# Tuning a minibinder against a bacterial glyoxalase-family protein

The target is a bacterial glyoxalase/fosfomycin resistance/dioxygenase domain-containing protein, and the sequence here may be a single domain of it. The binding site is a surface of strands, bearing aromatic and small hydrophobic side chains, bordered by loops rich in glycine and polar residues.

Target sequence: MTPSSFGKFAVLAIKTRDLPAMTAFYRDVLGLEPKAAGETFSAFHTGAGGELVLWNDAAGPFVPGFAGADLEAAREALLDAKPTEIEDHPGGKHFYLTDPDGNTIAFSNG

The starting binder, a helical protein of 87 residues: SRKFLKTVLEMLANGASYTAFWLYPGQNSGRSNQEAFYRLVERVLTPEELRRYDSLDPRQRFEFLAERVKEIKREQGAAALDALIDQ

Predicted starting complex, target first:
Amino acid sequence: MTPSSFGKFAVLAIKTRDLPAMTAFYRDVLGLEPKAAGETFSAFHTGAGGELVLWNDAAGPFVPGFAGADLEAAREALLDAKPTEIEDHPGGKHFYLTDPDGNTIAFSNG
Amino acid sequence: SRKFLKTVLEMLANGASYTAFWLYPGQNSGRSNQEAFYRLVERVLTPEELRRYDSLDPRQRFEFLAERVKEIKREQGAAALDALIDQ
């Protein structure tokens, strides 16, 4: 059971060097419903209340994002995982974890 | 920082969700990007609007800023948004 202080797993983000091709794949091949888009990003509904976001950036690992967290409580519960400090950010406050394979996991109070 | 600001402005202008918006800054956030973003906000908002913005919570800030960016695009066109980045 995920602690309520962690919020909800709300988003998966993918960075890509080929946004047009990736957008077309998720839209036309996988049939995801578009939510918003531009030259630099595409966002899709995933059908269970989740969201997939593609950014036109250097390719990188997938980033799971937990939204609506109680950041102080969540960070305290996760101290053994060596979370970053809670920092101010344009989208709210956040901290990050790094999993054993080096993937970034984001927690936000928004 | 130009790619960062371009992406942020485009998300605000084109109706990206608050969720998509907070995740993007989080992945590419650093002190210089945070400073660049706040400077952008200062260019988008009047001093009076900025005082209100500073009193809002993060979701409210996003909604306030997104509405203003959409207004600029509607009234002045996409080139006006590019000019904000280049200042």

All structures and binding changes here come from computational prediction, not measurement. Each round mutates the template, meaning the best design so far, and is compared with it.

## Round 1: Glu10 to Arg and Leu23 to Phe

Would these two mutations make binding worse or better?

Result: Worse, by prediction.

In the template, Glu10 on helix 1 hydrogen-bonds to the target's Glu39 and Thr40, while Leu23 on helix 2 rests against target Val11, Ala13 and Trp55. The variant cannot be placed reliably, and either mutation could be responsible.

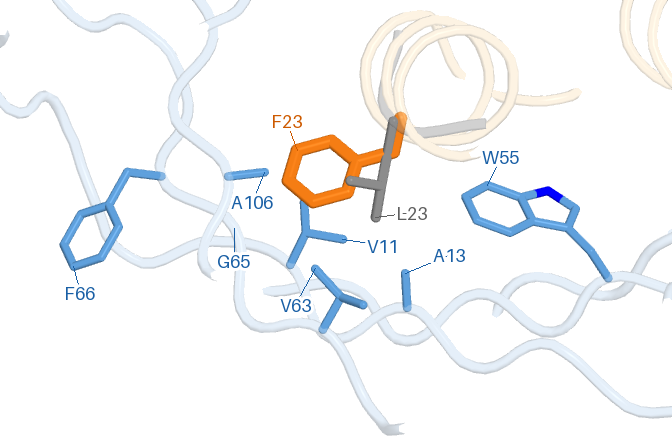
Leu23 to Phe near target Val11, Ala13 and Trp55, with the old side chain gray, the new one orange and target residues blue. Throughout, dashed lines are the polar contacts of just the one model drawn; a bond that most other predictions lack is treated as absent in the text.

## Round 2: Tyr18 to His

Would this helix 2 mutation hurt how the binder sticks?

Result: No, it likely has no real effect on predicted binding.

Tyr18 touches target Gly91 and Gly110 and hydrogen-bonds to the Gly91 backbone. Histidine keeps only the Gly110 contact, suggesting that the bond is dispensable.

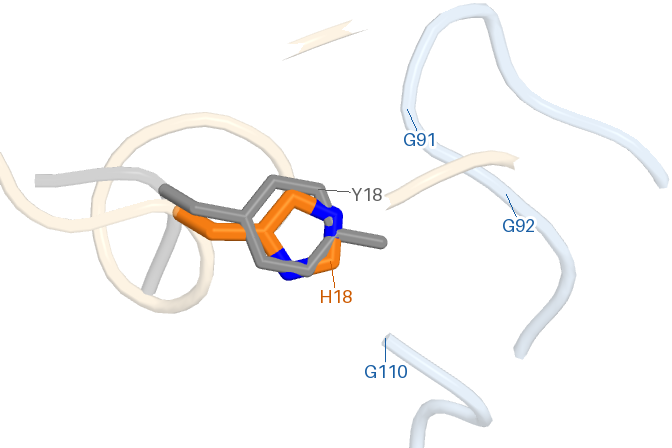
Tyr18 to His beside target Gly91, Gly92 and Gly110.

## Round 3: Thr7 to Arg and Arg59 to His

Does this pair damage the interface?

Result: No, binding is expected to hold.

On helix 1, Arg7 keeps threonine's contact with target Thr40, adding hydrogen bonds to Thr40 and Asn56 and a salt bridge to Asp57. On helix 5, His59 loses a faint contact with target Gly110. Together they bring no net gain.

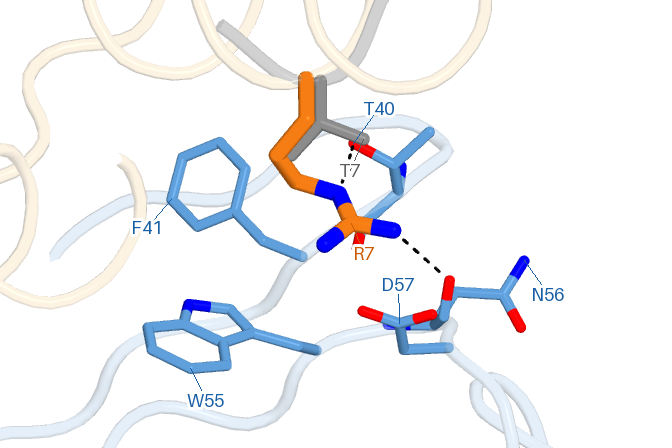
Thr7 to Arg near target Thr40, Asn56 and Asp57.

## Round 4: Trp22 to Phe

Could a smaller ring on helix 2 give a tighter hold?

Result: No, the predicted hold stays similar.

Trp22 lies against target residues including Phe66, Ala67 and Ala106. Phenylalanine trades those for His89, Gly92, Asn109 and Gly110, and the exchange may roughly balance.

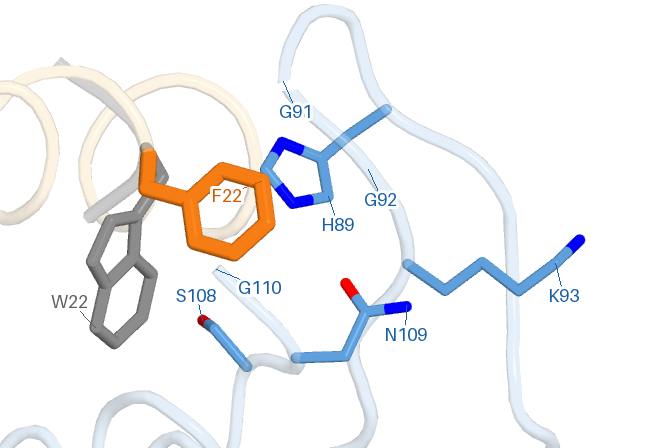
Trp22 to Phe among target His89, Gly91, Ser108 and Gly110.

## Round 5: Met11 to Ile and Tyr24 to Gln

Is this variant predicted to improve on the template?

Result: No, it is a step backward.

Met11 on helix 1 meets target Phe41, and Tyr24 on helix 2 meets target Trp55. Poorer packing on these aromatic rings is a plausible cause, but the variant has no dependable pose to confirm it.

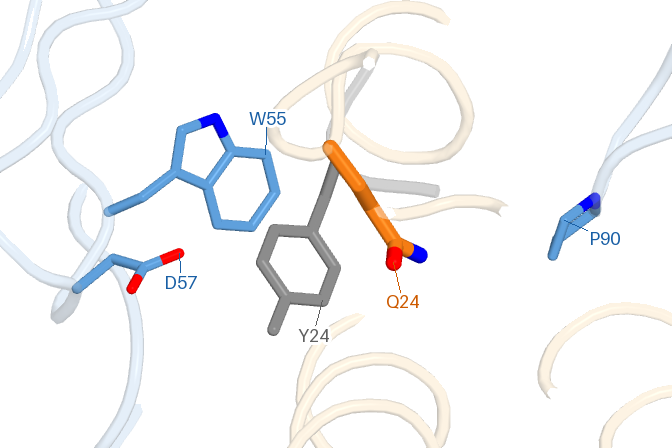
Tyr24 to Gln with target Trp55, Asp57 and Pro90.

## Round 6: Tyr24 to Trp

Hypothetically, would a larger ring here make binding worse or better?

Result: Neither, by prediction.

Tryptophan retains the contact with target Trp55 and also reaches Lys15. Either aromatic seems adequate.

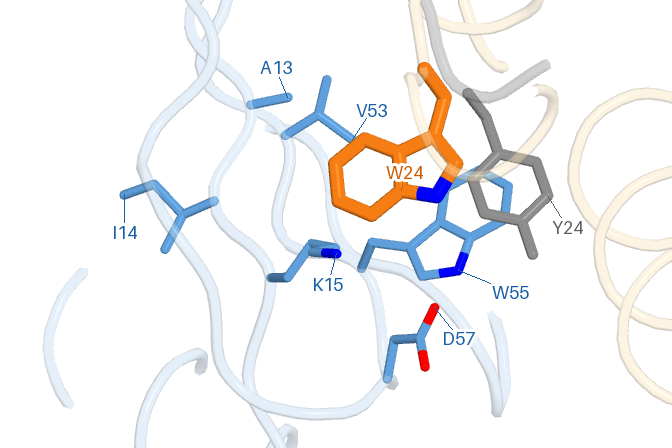
Tyr24 to Trp near target Lys15 and Trp55.

## Round 7: Lys3 to Leu and Glu10 to Pro

Would these helix 1 mutations hurt binding?

Result: Yes, they are predicted to hurt badly.

Lys3 only grazes target Asn56 and Asp57, whereas Glu10 bonds to the target's Glu39–Thr40 loop. Proline cannot make those side-chain bonds and may distort the helix. With two mutations and an uncertain pose, that remains an inference.

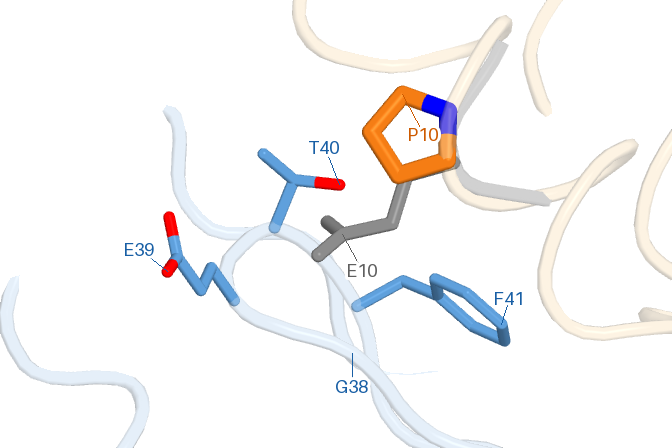
Glu10 to Pro, laid onto the template's pose, beside target Gly38 through Phe41.

## Round 8: Asn14 to His

Does this helix 1 mutation damage the interface?

Result: No, predicted binding holds.

Histidine preserves asparagine's hydrogen bond to the backbone of target Ala37 and adds contact with Phe41, apparently filling the same role.

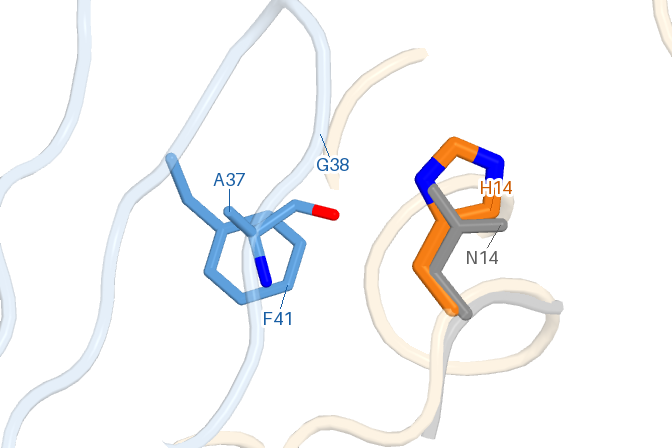
Asn14 to His beside target Ala37, Gly38 and Phe41.

## Round 9: Thr19 to Phe

Could more bulk on helix 2 tighten the hold?

Result: No, the modelled hold is much the same.

Thr19 touches target Val11, and phenylalanine extends to Ala10, Ala67 and Gly110 as well. The contacts do not explain why this added packing brings nothing.

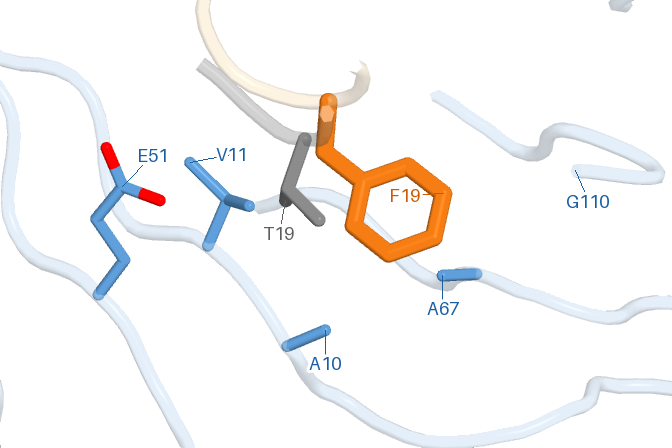
Thr19 to Phe among target Ala10, Val11, Ala67 and Gly110.

## Round 10: Pro58 to Lys

Is this helix 5 variant predicted to be an improvement?

Result: No, it is roughly equal, so the starting design is still the template.

Both side chains lean on target Gly92, which suggests a tolerant position.

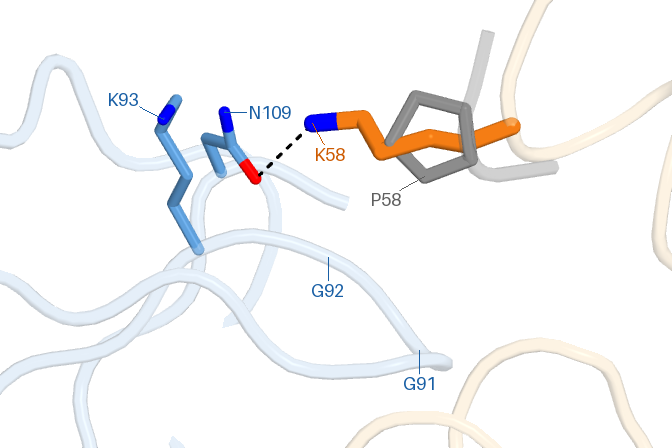
Pro58 to Lys near target Gly92 and Lys93.

## Round 11: Glu10 to Asp

Would a shorter acid make binding worse or better?

Result: Better, by prediction. Asp10 enters the template.

Aspartate keeps the hydrogen bonds to the backbone of target Glu39 and Thr40 and to the Thr40 side chain, and adds contact with Phe41. Backbone NH groups are natural partners for a carboxylate. Glutamate also puts its charge close to target Glu39; aspartate, one carbon shorter, probably eases that repulsion.

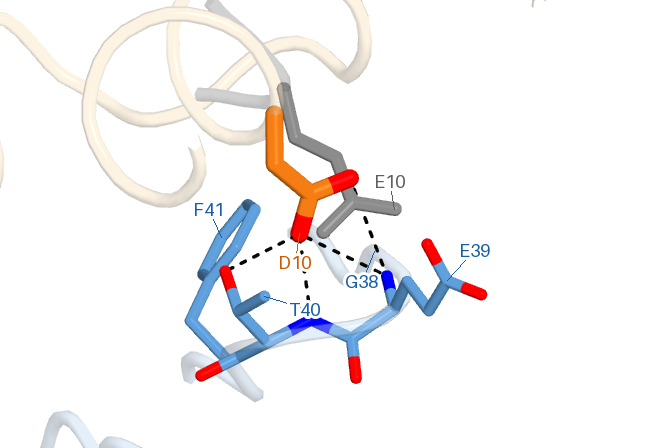
Glu10 to Asp against target Gly38, Glu39, Thr40 and Phe41.

## Round 12: Trp22 to Ser and Gln34 to Thr

Would these smaller side chains hurt how the binder sticks?

Result: No, they are actually predicted to help. Both are carried forward.

Ser22 gives up most of tryptophan's broad packing but stays against target Gly91 and hydrogen-bonds to Ser108. On helix 3, Thr34 keeps glutamine's bond to the backbone of target Asp88 and now also nestles against that residue. A small hydroxyl may suit the space beside the target's loop, though neither mutation is tested alone.

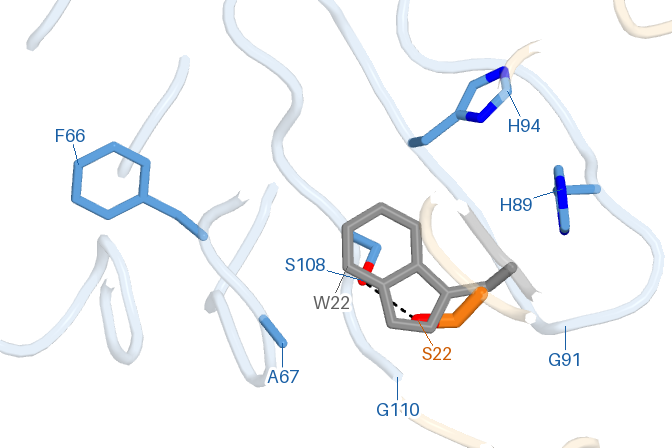
Trp22 to Ser near target Phe66, Gly91 and Ser108.

## Round 13: Thr7 to Ala

Does trimming this side chain damage the interface?

Result: No, binding is expected to hold.

In this template, Thr7 only brushes target Thr40 and Trp55, and alanine still brushes Thr40. There seems to be little to lose.

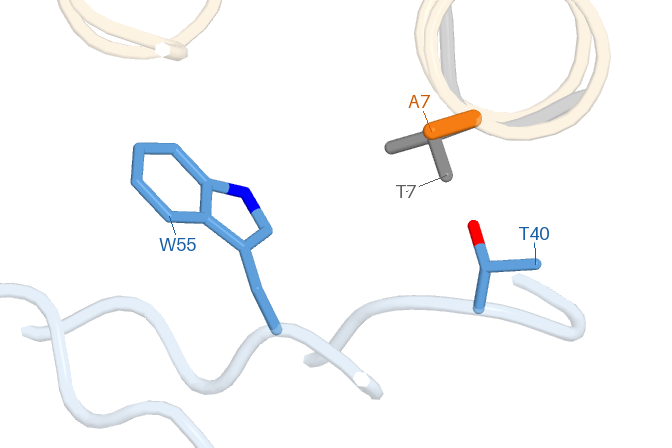
Thr7 to Ala with target Thr40 and Trp55.

## Round 14: Asp10 to Met and Gly30 to His

Could this pair give a tighter hold?

Result: No, the predicted hold is looser.

Met10 touches target Glu39 and Phe41 but makes none of aspartate's hydrogen bonds. In a binder loop, where glycine scarcely reaches the target, His30 meets target Glu87 and Tyr96 and bonds to His94. The lost bonds may outweigh these additions, though His30 could carry its own cost.

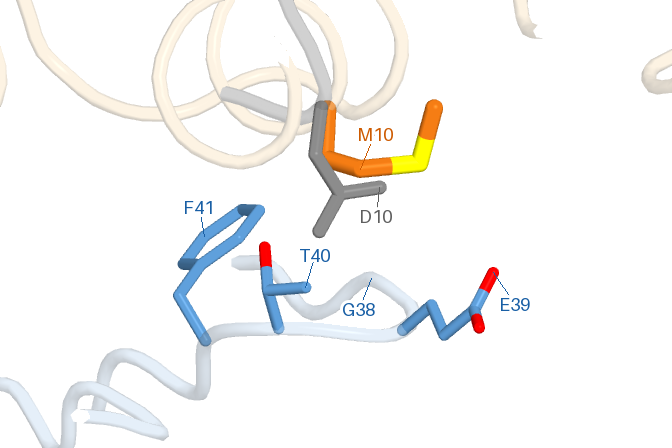
Asp10 to Met beside target Glu39, Thr40 and Phe41.

## Round 15: Pro25 to Met

Is this helix 2 variant predicted to improve on the template?

Result: Yes, by a large margin. Met25 is kept.

Pro25 contacts target Trp55 and Tyr96, while methionine lies along the target's His89–Pro90–Gly91 loop. Binder Ser22 also gains a hydrogen bond to the backbone of target Gly91. The flexible side chain probably fits this loop well, and removing proline may steady the helix.

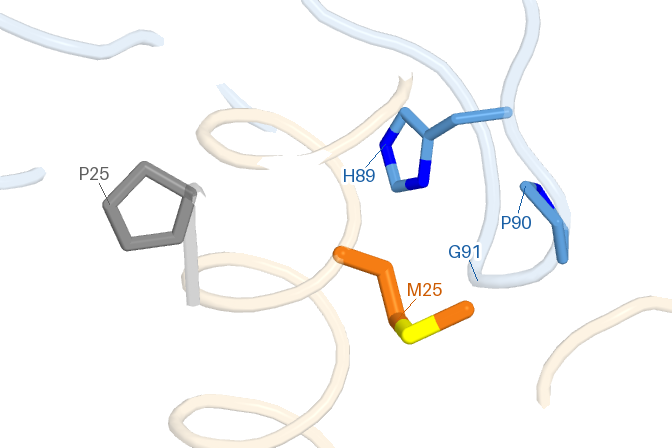
Pro25 to Met, with the old binder laid onto the new pose, beside target His89, Pro90 and Gly91.

## Round 16: Asp10 to Leu and Ala16 to Trp

Would these hydrophobic replacements make binding worse or better?

Result: Far worse, by prediction. The template stays.

Leu10 remains against the target's loop but loses the hydrogen bonds to Glu39 and Thr40. Ala16, in a binder loop, touches target Phe41, and tryptophan also reaches Val53 and Trp55. Lost bonds, crowding or both may explain the drop.

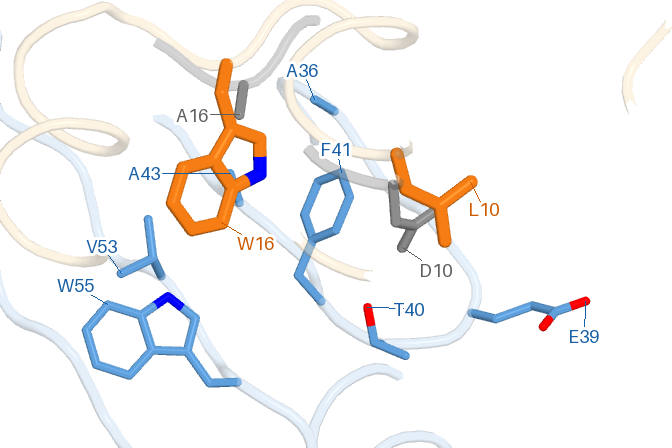
Asp10 to Leu and Ala16 to Trp near target Glu39, Thr40, Phe41, Val53 and Trp55.

## The best design

The round 15 variant ranks highest, with predicted binding far better than the start. It carries Glu10 to Asp, Trp22 to Ser, Pro25 to Met and Gln34 to Thr, and its interface is modelled with confidence.

Final sequence: SRKFLKTVLDMLANGASYTAFSLYMGQNSGRSNTEAFYRLVERVLTPEELRRYDSLDPRQRFEFLAERVKEIKREQGAAALDALIDQ

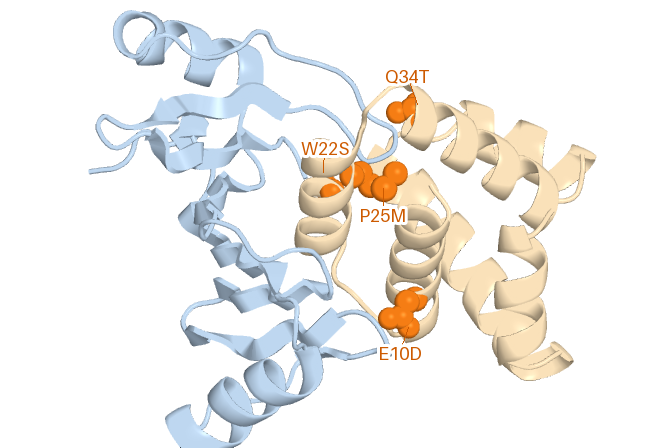
The final complex, with the target pale blue, the binder pale orange and side chains that differ from the start as orange spheres.

## What this target wants

The predictions favor a binder that grips two target loops. At binder position 10, they prefer a short acid that hydrogen-bonds to target Glu39 and Thr40. At position 25, they prefer flexible, hydrophobic methionine against target His89 through Gly91. Small, polar Ser22 and Thr34 are favored as a pair: in the final model, Ser22 bonds to target Gly91 and Ser108, and Thr34 rests on target Pro90.

Between the loops, binder Met11, Ala16, Leu23 and an aromatic residue at 24 cover the target's Phe41, Val11 and Trp55. Their individual importance is less certain, because the setbacks involving them all come from paired mutations. Binder positions 7, 14, 18, 19 and 58 tolerate the replacements tried, and extra contacts there bring no predicted benefit.

The main thing to avoid is losing the acid at position 10. Every variant with Arg, Pro, Met or Leu there is predicted to bind worse, although each also carries a second mutation.